Biochemist: What surface does the binder cover?

Structural biologist: A patch of helix, loop and strand, with both basic and acidic side chains, on an unannotated protein from Actinomycetota.

Biochemist: The target sequence is: MPGWRPLFVTDDEGTAGTLGDVASLRLFARAREIAGTGAADVPGATVDEVVAEAVRRFGPDFAELLASCRIWLNGEAVSGSTAVTDKDEVAVLPPVSGGCR

The starting antibody Fv is: VH: QVQLQQSGPELVRPGASVKISCKASGYTFTDYGMNWVKQRPGQGLEWIGWIYSSTGNTKYNEKFKGKATLTVDKSSSTAFMQLSSLTSEDSAVYFCATWVDDYYDYWGQGTTVTVSS VL: DIVMTQAAFSNPVTLGTSASISCRSSKSLGDDPYGSVLYWYLQRPGQSPQLLIYRVSDRASGVPDRFSGSGSGTDFALRISRVEAEDVGVYYCGQDYNGLWTFGTGTKLELK

This is the structural model for those sequences.
């Protein structure tokens, strides 16, 4: 189980994101419902940029949900400044109890 | 119990319009979207579009732009699809459907539209 | 649009034996670790479609464990072990990448 660490930010400061490509955003549960899709191509050089574009695209309900979501890159918890490429998958993971009885 | 109850069958003439309703109960309507799906007799499933119940934001299959118009009425928890300029190709069963948290799906019972001259 | 391809018929099966239904997408639907946005639906005669499998291999609510899904990229399969009479119907694969849903043309499961 990969751990989340702020230190990944300092190790990922290279030229990542210079490719100008889109990441594959993966949307689960309530995030999928708001977005109307389970996966989307979203531009951004970093996780924060991908998420910001997702907010612009999917609207204020999505932005509100994000406050309770975890953001993973390729199955690992990451900081928002982590670089992304077009080979990367960014997941938006709402809380387990957030829409289930 | 979650339920999507659709309006009854429609027999209409070419060139007319029809509006189909889908009333939701048993869940918070404004938290989710609604999909619409067409199925012609003996044919497969064809996605028409999606509407987010909270905002009314829509996505359409390009094939149905100009044909279908999706709306919602939040106060009655009801989704609507209007089909315009009907032709025989629009004769089909139309389903509303919502998918809740990936794990659940709910479908209306279908509304048959028959376009005959 | 992403085209989903299915054969129109599976091999007819005897009750209690297994069946397998294939689906191919014209474009990759994504990779691990999150699974592809590939779904399986069953439509029994005279009924609305019902979700069986989401994200390649996860069973929807109330779906028995004799239904299983597999695959990645562009090639996917649904396996039904110990086929029962209630499994008769048309099986559709579907996907919703970029919010643009497409379905396969359906595969009919028939009993011998």
């Amino acid at each position: 189980m990969p751990g989340w660490r702020p230190l990944f930010v300092t190790d990922d400061e290279g030229t990542a994101g210079t490719l100008g490509d889109v990441a594959s955003l993966r949307l689960f549960a309530r995030a999928r419902e708001i977005a109307g899709t389970g996966a989307a191509d979203v531009p951004g050089a970093t996780v924060d940029e991908v998420v910001a574009e997702a907010v612009r695209r999917f609207g204020p309900d999505f932005a509100e949900l994000l406050a309770s979501c975890r953001i993973w890159l390729n199955g690992e918890a990451v900081s928002g400044s982590t670089a992304v490429t077009d080979k990367d998958e960014v997941a938006v993971l709402p809380p387990v109890s957030g829409g289930c009885r | 119990q979650v339920q999507l109850q659709q309006s009854g069958p429609e027999l209409v003439r070419p060139g007319a319009s029809v509006k189909i309703s889908c009333k939701a109960s048993g869940y918070t309507f404004t938290d989710y979207g609604m999909n619409w799906v067409k199925q012609r007799p003996g044919q497969g499933l064809e996605w028409i579009g999606w509407i987010y119940s909270s905002t009314g934001n829509t996505k359409y299959n390009e094939k149905f732009k100009g044909k279908a118009t999706l709306t919602v009425d939040k106060s009655s928890s009801t989704a609507f699809m209007q089909l315009s300029s009907l032709t025989s190709e629009d004769s089909a069963v139309y389903f509303c459907a919502t998918w809740v948290d990936d794990y659940y799906d709910y479908w209306g019972q279908g509304t048959t539209v028959t376009v005959s001259s | 649009d992403i085209v989903m391809t299915q054969a129109a018929f599976s091999n007819p099966v005897t009750l209690g034996t297994s069946a397998s239904i294939s689906c191919r997408s014209s474009k990759s639907l994504g990779d691990d670790p999150y699974g592809s946005v590939l779904y399986w639906y069953l439509q029994r005669p005279g009924q609305s479609p019902q979700l069986l499998i989401y994200r390649v291999s996860d069973r929807a609510s109330g779906v028995p464990d004799r239904f299983s899904g597999s695959g990645s990229g562009t090639d996917f399969a649904l396996r039904i072990s110990r086929v029962e009479a209630e499994d008769v119907g048309v099986y559709y694969c579907g996907q919703d990448y970029n919010g643009l849903w497409t379905f396969g043309t359906g595969t009919k499961l028939e009993l011998k």

Structural biologist: Numbering runs sequentially along each chain. Residues marked VH or VL are the binder's, and all others are the target's. Every structure and outcome here comes from computation, not from an assay.

Biochemist: The first trial changes VL Tyr34 to Glu, in CDR-L1. The tyrosine lies against Arg26, Phe28, Gly75, Glu89 and Ala91. Does predicted binding drop?

Structural biologist: No, it climbs, and this becomes the working design. The glutamate only grazes Phe28 and Arg101, while VL Lys27 gains a salt bridge to Asp41 and VH Ser54 loses its hydrogen bond to Asp61. These contacts don't clearly explain the gain.

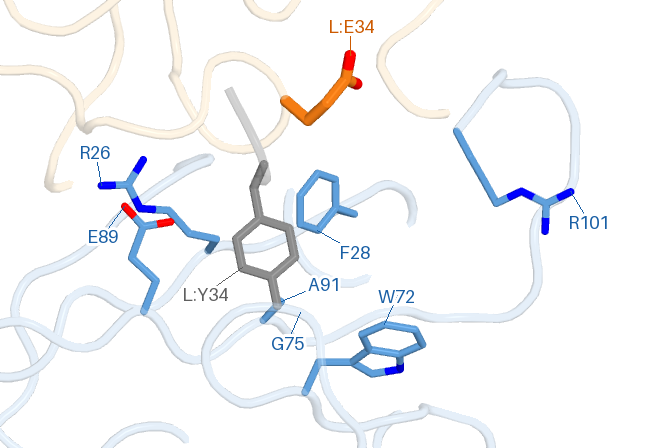
VL Tyr34 to Glu near Arg26, Phe28 and Glu89, with the old side chain gray, the new one orange and target residues blue. Dashes in these pictures mark polar contacts in a single prediction; the text goes by what most predictions agree on, which may be fewer bonds.

Biochemist: In CDR-L3, VL Tyr97 hydrogen-bonds to Ser24 and Asp41 and rests on Ala39 and Ala40. True or false: VL Tyr97 to Arg would boost predicted affinity.

Structural biologist: False; it falls sharply, and no reliable complex emerges. Arginine could pair with Asp41, but here that may not repay the loss of the ring's packing.

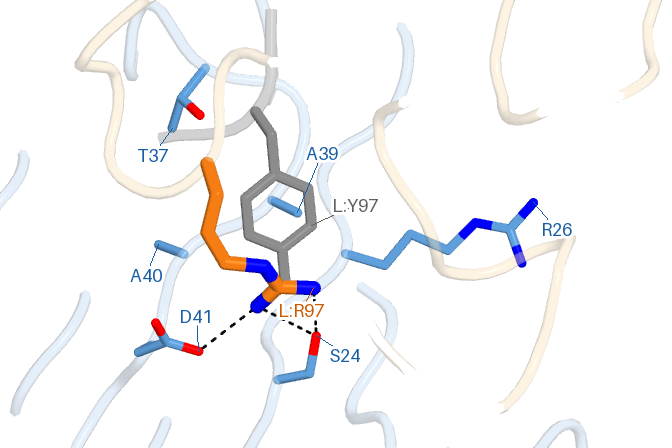
VL Tyr97 to Arg near Ser24, Ala39 and Asp41.

Biochemist: Is the modelled complex favoured or disfavoured by VL Tyr97 to Lys, replacing that same ring?

Structural biologist: Strongly disfavoured, again without a dependable pose. A positive charge alone seems insufficient.

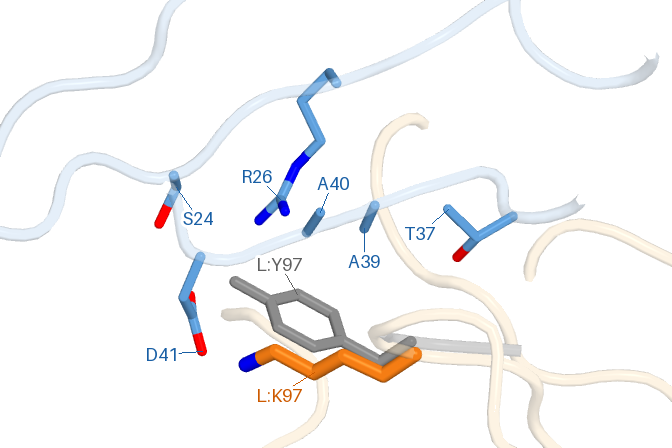
VL Tyr97 to Lys near Ser24, Ala39 and Asp41.

Biochemist: VL Arg55, in CDR-L2, bonds to the Leu27 backbone and lies on Phe28, close to the like-charged Arg32. Judge VL Arg55 to Glu: does predicted binding drop?

Structural biologist: Yes, steeply, and the binder's placement becomes uncertain. Glutamate cannot donate that hydrogen bond, which probably matters more than relieving the repulsion.

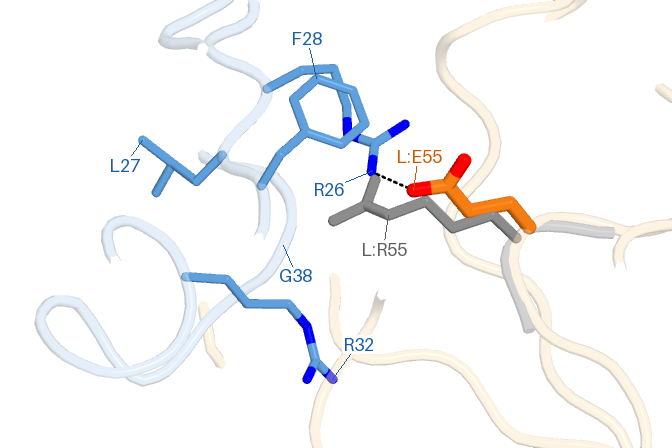
VL Arg55 to Glu near Leu27, Phe28 and Arg32.

Biochemist: Next come VH Trp99 to Arg, VL Ser36 to Asn and VL Asn98 to Phe. The first two barely reach the target, while the asparagine hydrogen-bonds to Thr37, Ala39 and Asp41. True or false: predicted affinity rises.

Structural biologist: False; it plunges, with no convincing pose. I suspect the lost asparagine, but this trial cannot separate the three.

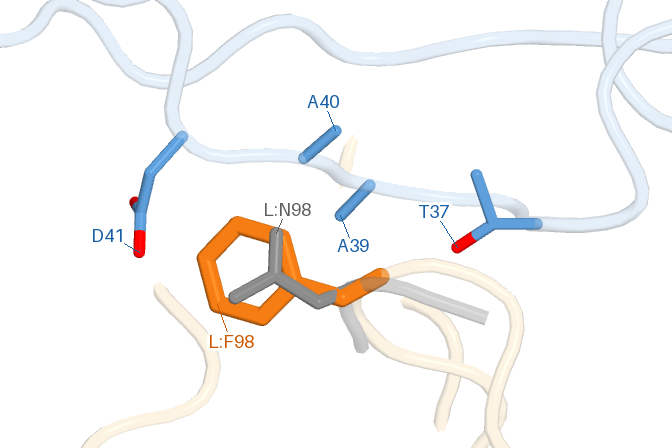
VL Asn98 to Phe, overlaid on the earlier pose near Thr37, Ala39 and Asp41.

Biochemist: Now VH Thr55 to Asn, VL Asp96 to Asn and VL Tyr97 to Arg. The threonine has no steady contact, the aspartate pairs with Arg32 and touches Thr37 and Gly38, and the tyrosine covers Ala39 to Asp41. Is the modelled complex favoured?

Structural biologist: Favoured, so all three carry forward. The pose shifts: VH Asn55 hydrogen-bonds to Asp61, VL Asn96 to Gly36 and Thr37, and VL Arg97 to Ser24, with a salt bridge to Asp41. VH Asp101 picks up Arg32. That arginine change did badly alone, so it apparently depends on its companions, though none earns individual credit.

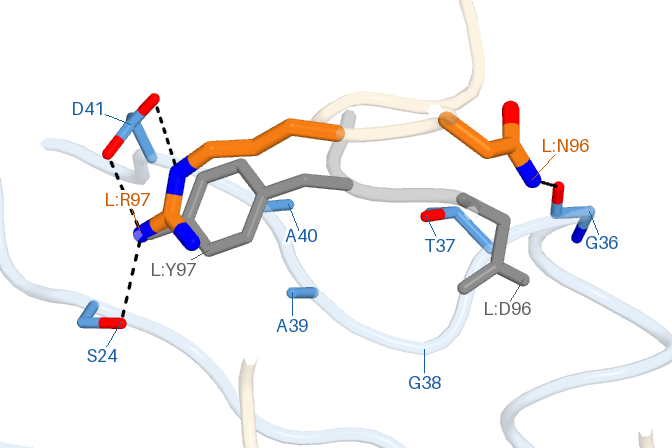
VL Tyr97 to Arg and VL Asp96 to Asn near Ser24, Gly36, Thr37 and Asp41.

Biochemist: Judge VL Asn96 to Met, replacing the residue that bonds to Gly36 and Thr37. Does predicted binding drop?

Structural biologist: Yes, heavily, leaving no trustworthy pose. Methionine lacks the polar group that this loop's exposed backbone probably needs.

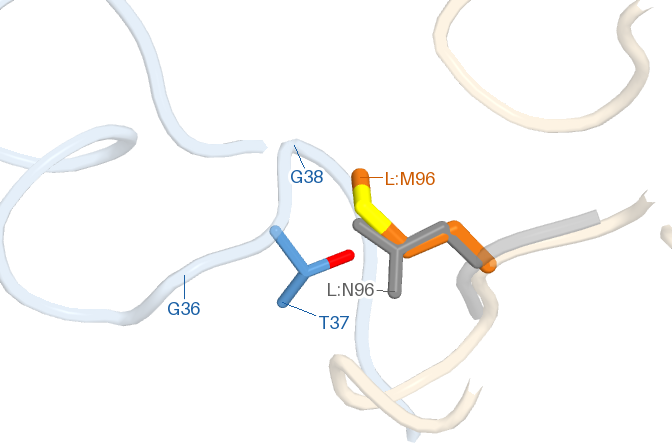
VL Asn96 to Met, overlaid on the earlier pose near Gly36, Thr37 and Gly38.

Biochemist: VH Asp31, in CDR-H1, only brushes Arg30 and Glu33 at this stage. True or false: VH Asp31 to Pro would boost predicted affinity.

Structural biologist: False; it goes far down. Proline just grazes Glu33. Such light contacts explain little, but proline may distort the loop, and it removes a negative charge near Arg30.

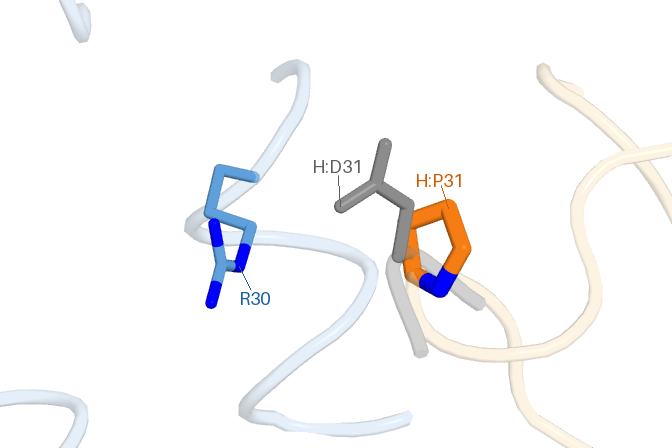
VH Asp31 to Pro near Arg30.

Biochemist: What about VL Asn98 to Phe alone? The asparagine bonds to the Ala39 backbone and to both backbone and side chain of Asp41. Is the modelled complex favoured?

Structural biologist: Heavily disfavoured, with no settled pose. A bulky ring cannot supply the amide's hydrogen bonds and may pry the paired backbones apart.

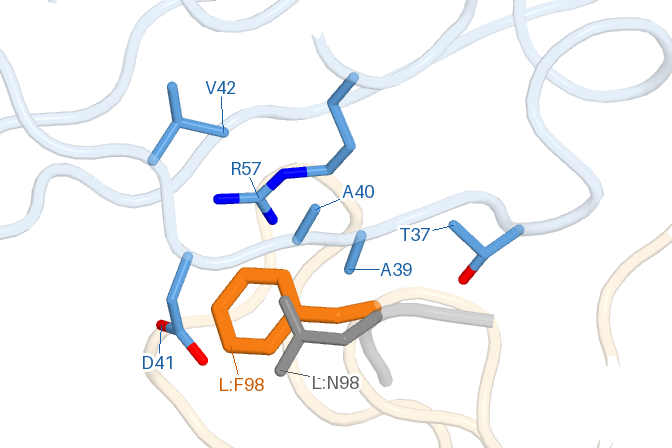
VL Asn98 to Phe, overlaid on the earlier pose near Ala39, Ala40 and Asp41.

Biochemist: Judge VH Tyr32 to Asn, VH Asp101 to Thr and VL Gly99 to Ala together. The tyrosine leans on Glu33, the aspartate pairs with Arg32, and the glycine skims Gly36 and Thr37. Does predicted binding drop?

Structural biologist: Yes, by a lot. VL Ala99 presses against Thr37, while the two new VH residues hardly touch their partners. Lost packing, lost charge or crowding could each contribute.

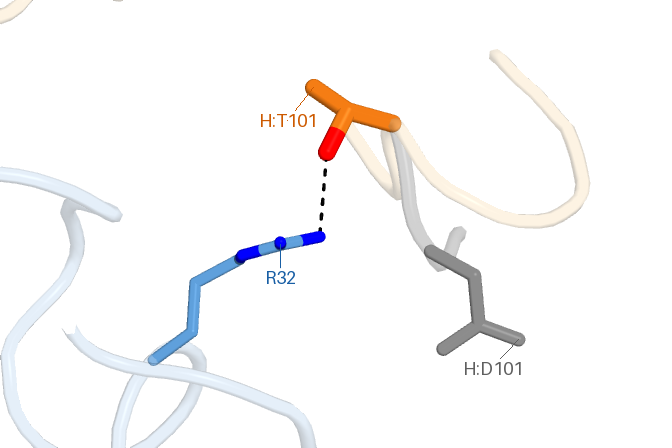
VH Asp101 to Thr near Arg32, with the old binder overlaid on the new pose.

Biochemist: VL Val37 sits against Gly38 and Ala39. True or false: VL Val37 to Glu would boost predicted affinity.

Structural biologist: True, and it joins the working design. Glutamate keeps that packing and adds a hydrogen bond to the Gly38 backbone, plausibly the reason. The gain comes even though VH Asp101 loses its salt bridge.

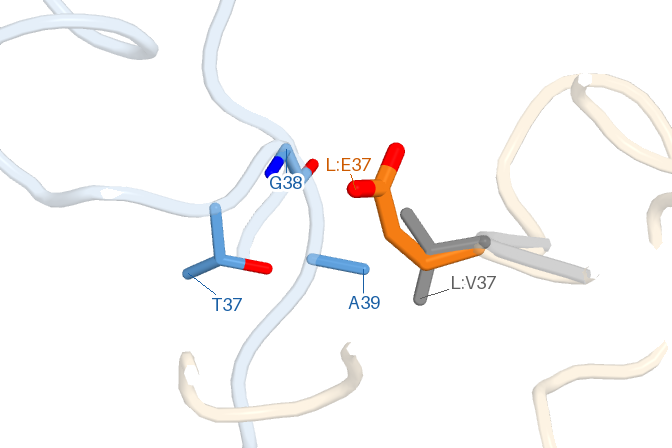
VL Val37 to Glu near Thr37, Gly38 and Ala39.

Biochemist: Then VH Asn57 to Tyr, VL Glu37 to Lys and VL Arg97 to Phe. The asparagine grazes Phe58, the glutamate holds Gly38, and the arginine holds Ser24 and Asp41. Is the modelled complex favoured?

Structural biologist: Strongly disfavoured; no credible arrangement appears. Losing the polar contacts of both VL residues is a likely cause, though the blame cannot be divided.

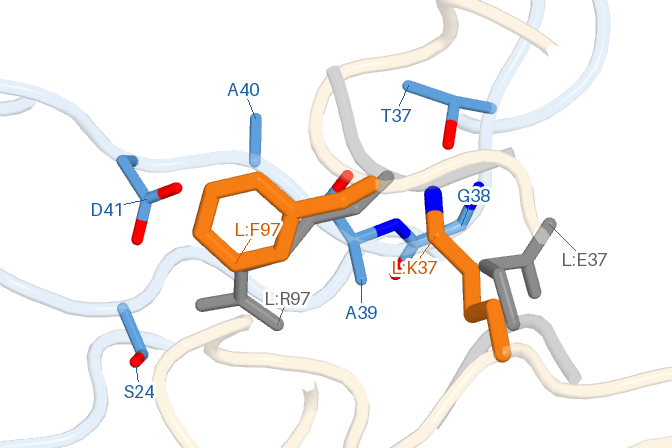
VL Arg97 to Phe and VL Glu37 to Lys, overlaid on the earlier pose near Ser24, Gly38 and Asp41.

Biochemist: Judge VH Asp101 to Gly, in CDR-H3, where the aspartate now has no steady partner. Does predicted binding drop?

Structural biologist: No, it holds about steady, and the change is not kept. Glycine scarcely reaches Arg32, so this side chain seems dispensable here.

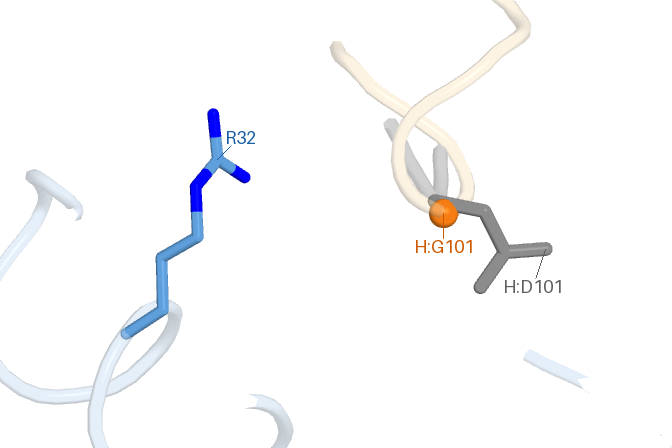
VH Asp101 to Gly near Arg32.

Biochemist: True or false: VL Asn98 to Thr, replacing the amide that grips Asp41, would boost predicted affinity.

Structural biologist: False; it falls greatly, and the pose is unresolved. Threonine is polar, but probably too short and branched to reproduce those bonds.

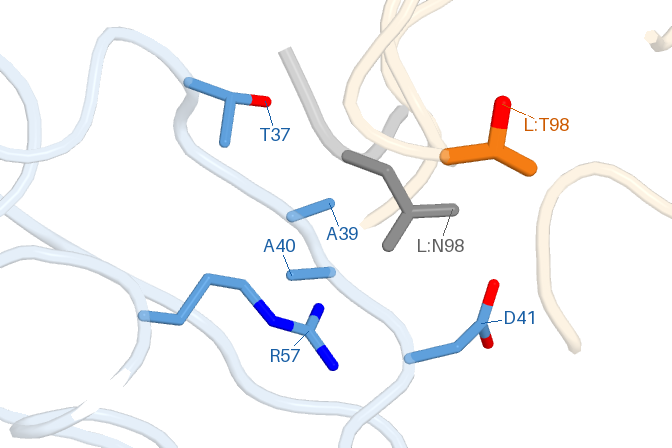
VL Asn98 to Thr, overlaid on the earlier pose near Ala39, Ala40 and Asp41.

Biochemist: Consider VH Asp102 to Leu, VL Asp32 to Ser and VL Asn96 to Gln. The aspartates pair with Arg32 and Arg26 respectively, and the asparagine bonds to Gly36 and Thr37. Is the modelled complex favoured or disfavoured?

Structural biologist: Neither, and the working design stands. VH Leu102 meets Cys100 and Arg101, VL Ser32 hydrogen-bonds to Arg26 and Glu89, and VL Gln96 to Arg32, Gly36 and Gly38. These contacts may offset the lost salt bridges.

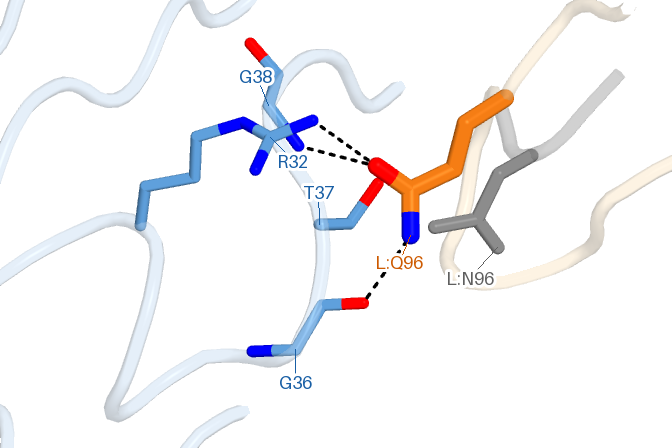
VL Asn96 to Gln near Arg32, Gly36, Thr37 and Gly38.

Biochemist: Judge VH Ser53 to Pro, VL Arg97 to Tyr and VL Asn98 to Leu. The serine has no regular contact, while the other two hold Asp41. Does predicted binding drop?

Structural biologist: Yes, severely, with no reliable pose. Weakening both holds on Asp41 could explain it, although the proline may contribute.

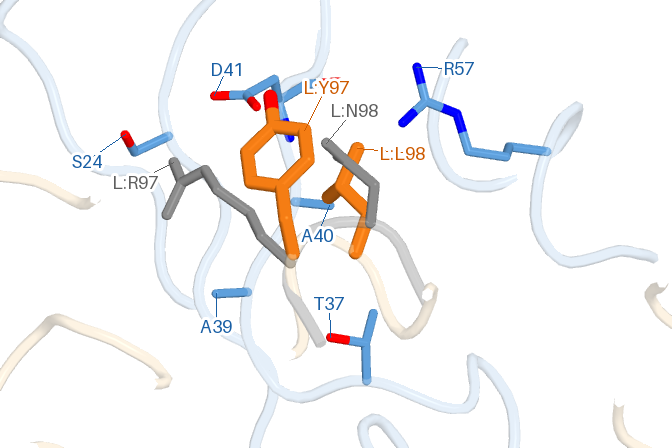
VL Asn98 to Leu and VL Arg97 to Tyr, overlaid on the earlier pose near Ser24, Ala39 and Asp41.

Biochemist: Which design comes out best?

Structural biologist: The one carrying VH Thr55 to Asn, VL Tyr34 to Glu, VL Val37 to Glu, VL Asp96 to Asn and VL Tyr97 to Arg. Its interface is confidently modelled, and it is predicted to bind far better than the start.

Its sequence is: VH: QVQLQQSGPELVRPGASVKISCKASGYTFTDYGMNWVKQRPGQGLEWIGWIYSSNGNTKYNEKFKGKATLTVDKSSSTAFMQLSSLTSEDSAVYFCATWVDDYYDYWGQGTTVTVSS VL: DIVMTQAAFSNPVTLGTSASISCRSSKSLGDDPEGSELYWYLQRPGQSPQLLIYRVSDRASGVPDRFSGSGSGTDFALRISRVEAEDVGVYYCGQNRNGLWTFGTGTKLELK

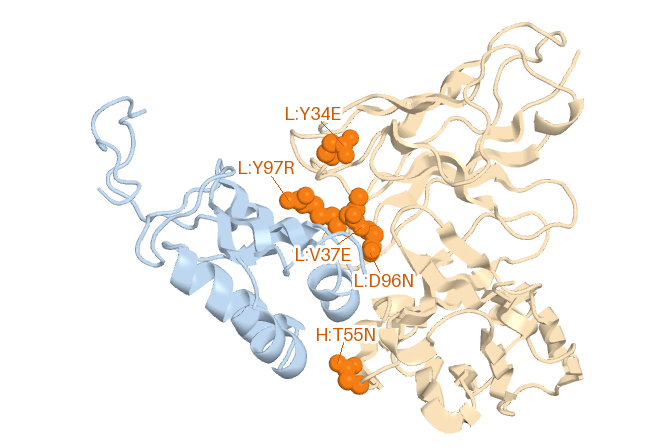
The final complex, target pale blue and binder pale orange, with changed side chains as orange spheres.

Biochemist: So what does this target want?

Structural biologist: The predictions favour polar partners along Gly36 to Asp41: asparagine at VL 98, an amide at VL 96, glutamate at VL 37, and arginine at VL 97 when accompanied by asparagines at VL 96 and VH 55. On the helix, VH Tyr32, VH Trp50 and VH Tyr52 provide aromatic packing, while VH Asp31 and VH Asp102 meet Arg30 and Arg32. They also prefer glutamate to tyrosine at VL 34.

They disfavour replacing VL Asn98, methionine at VL 96, proline at VH 31 and charge reversal at VL 55. Complementary charge seems to help only where packing and backbone hydrogen bonds support it.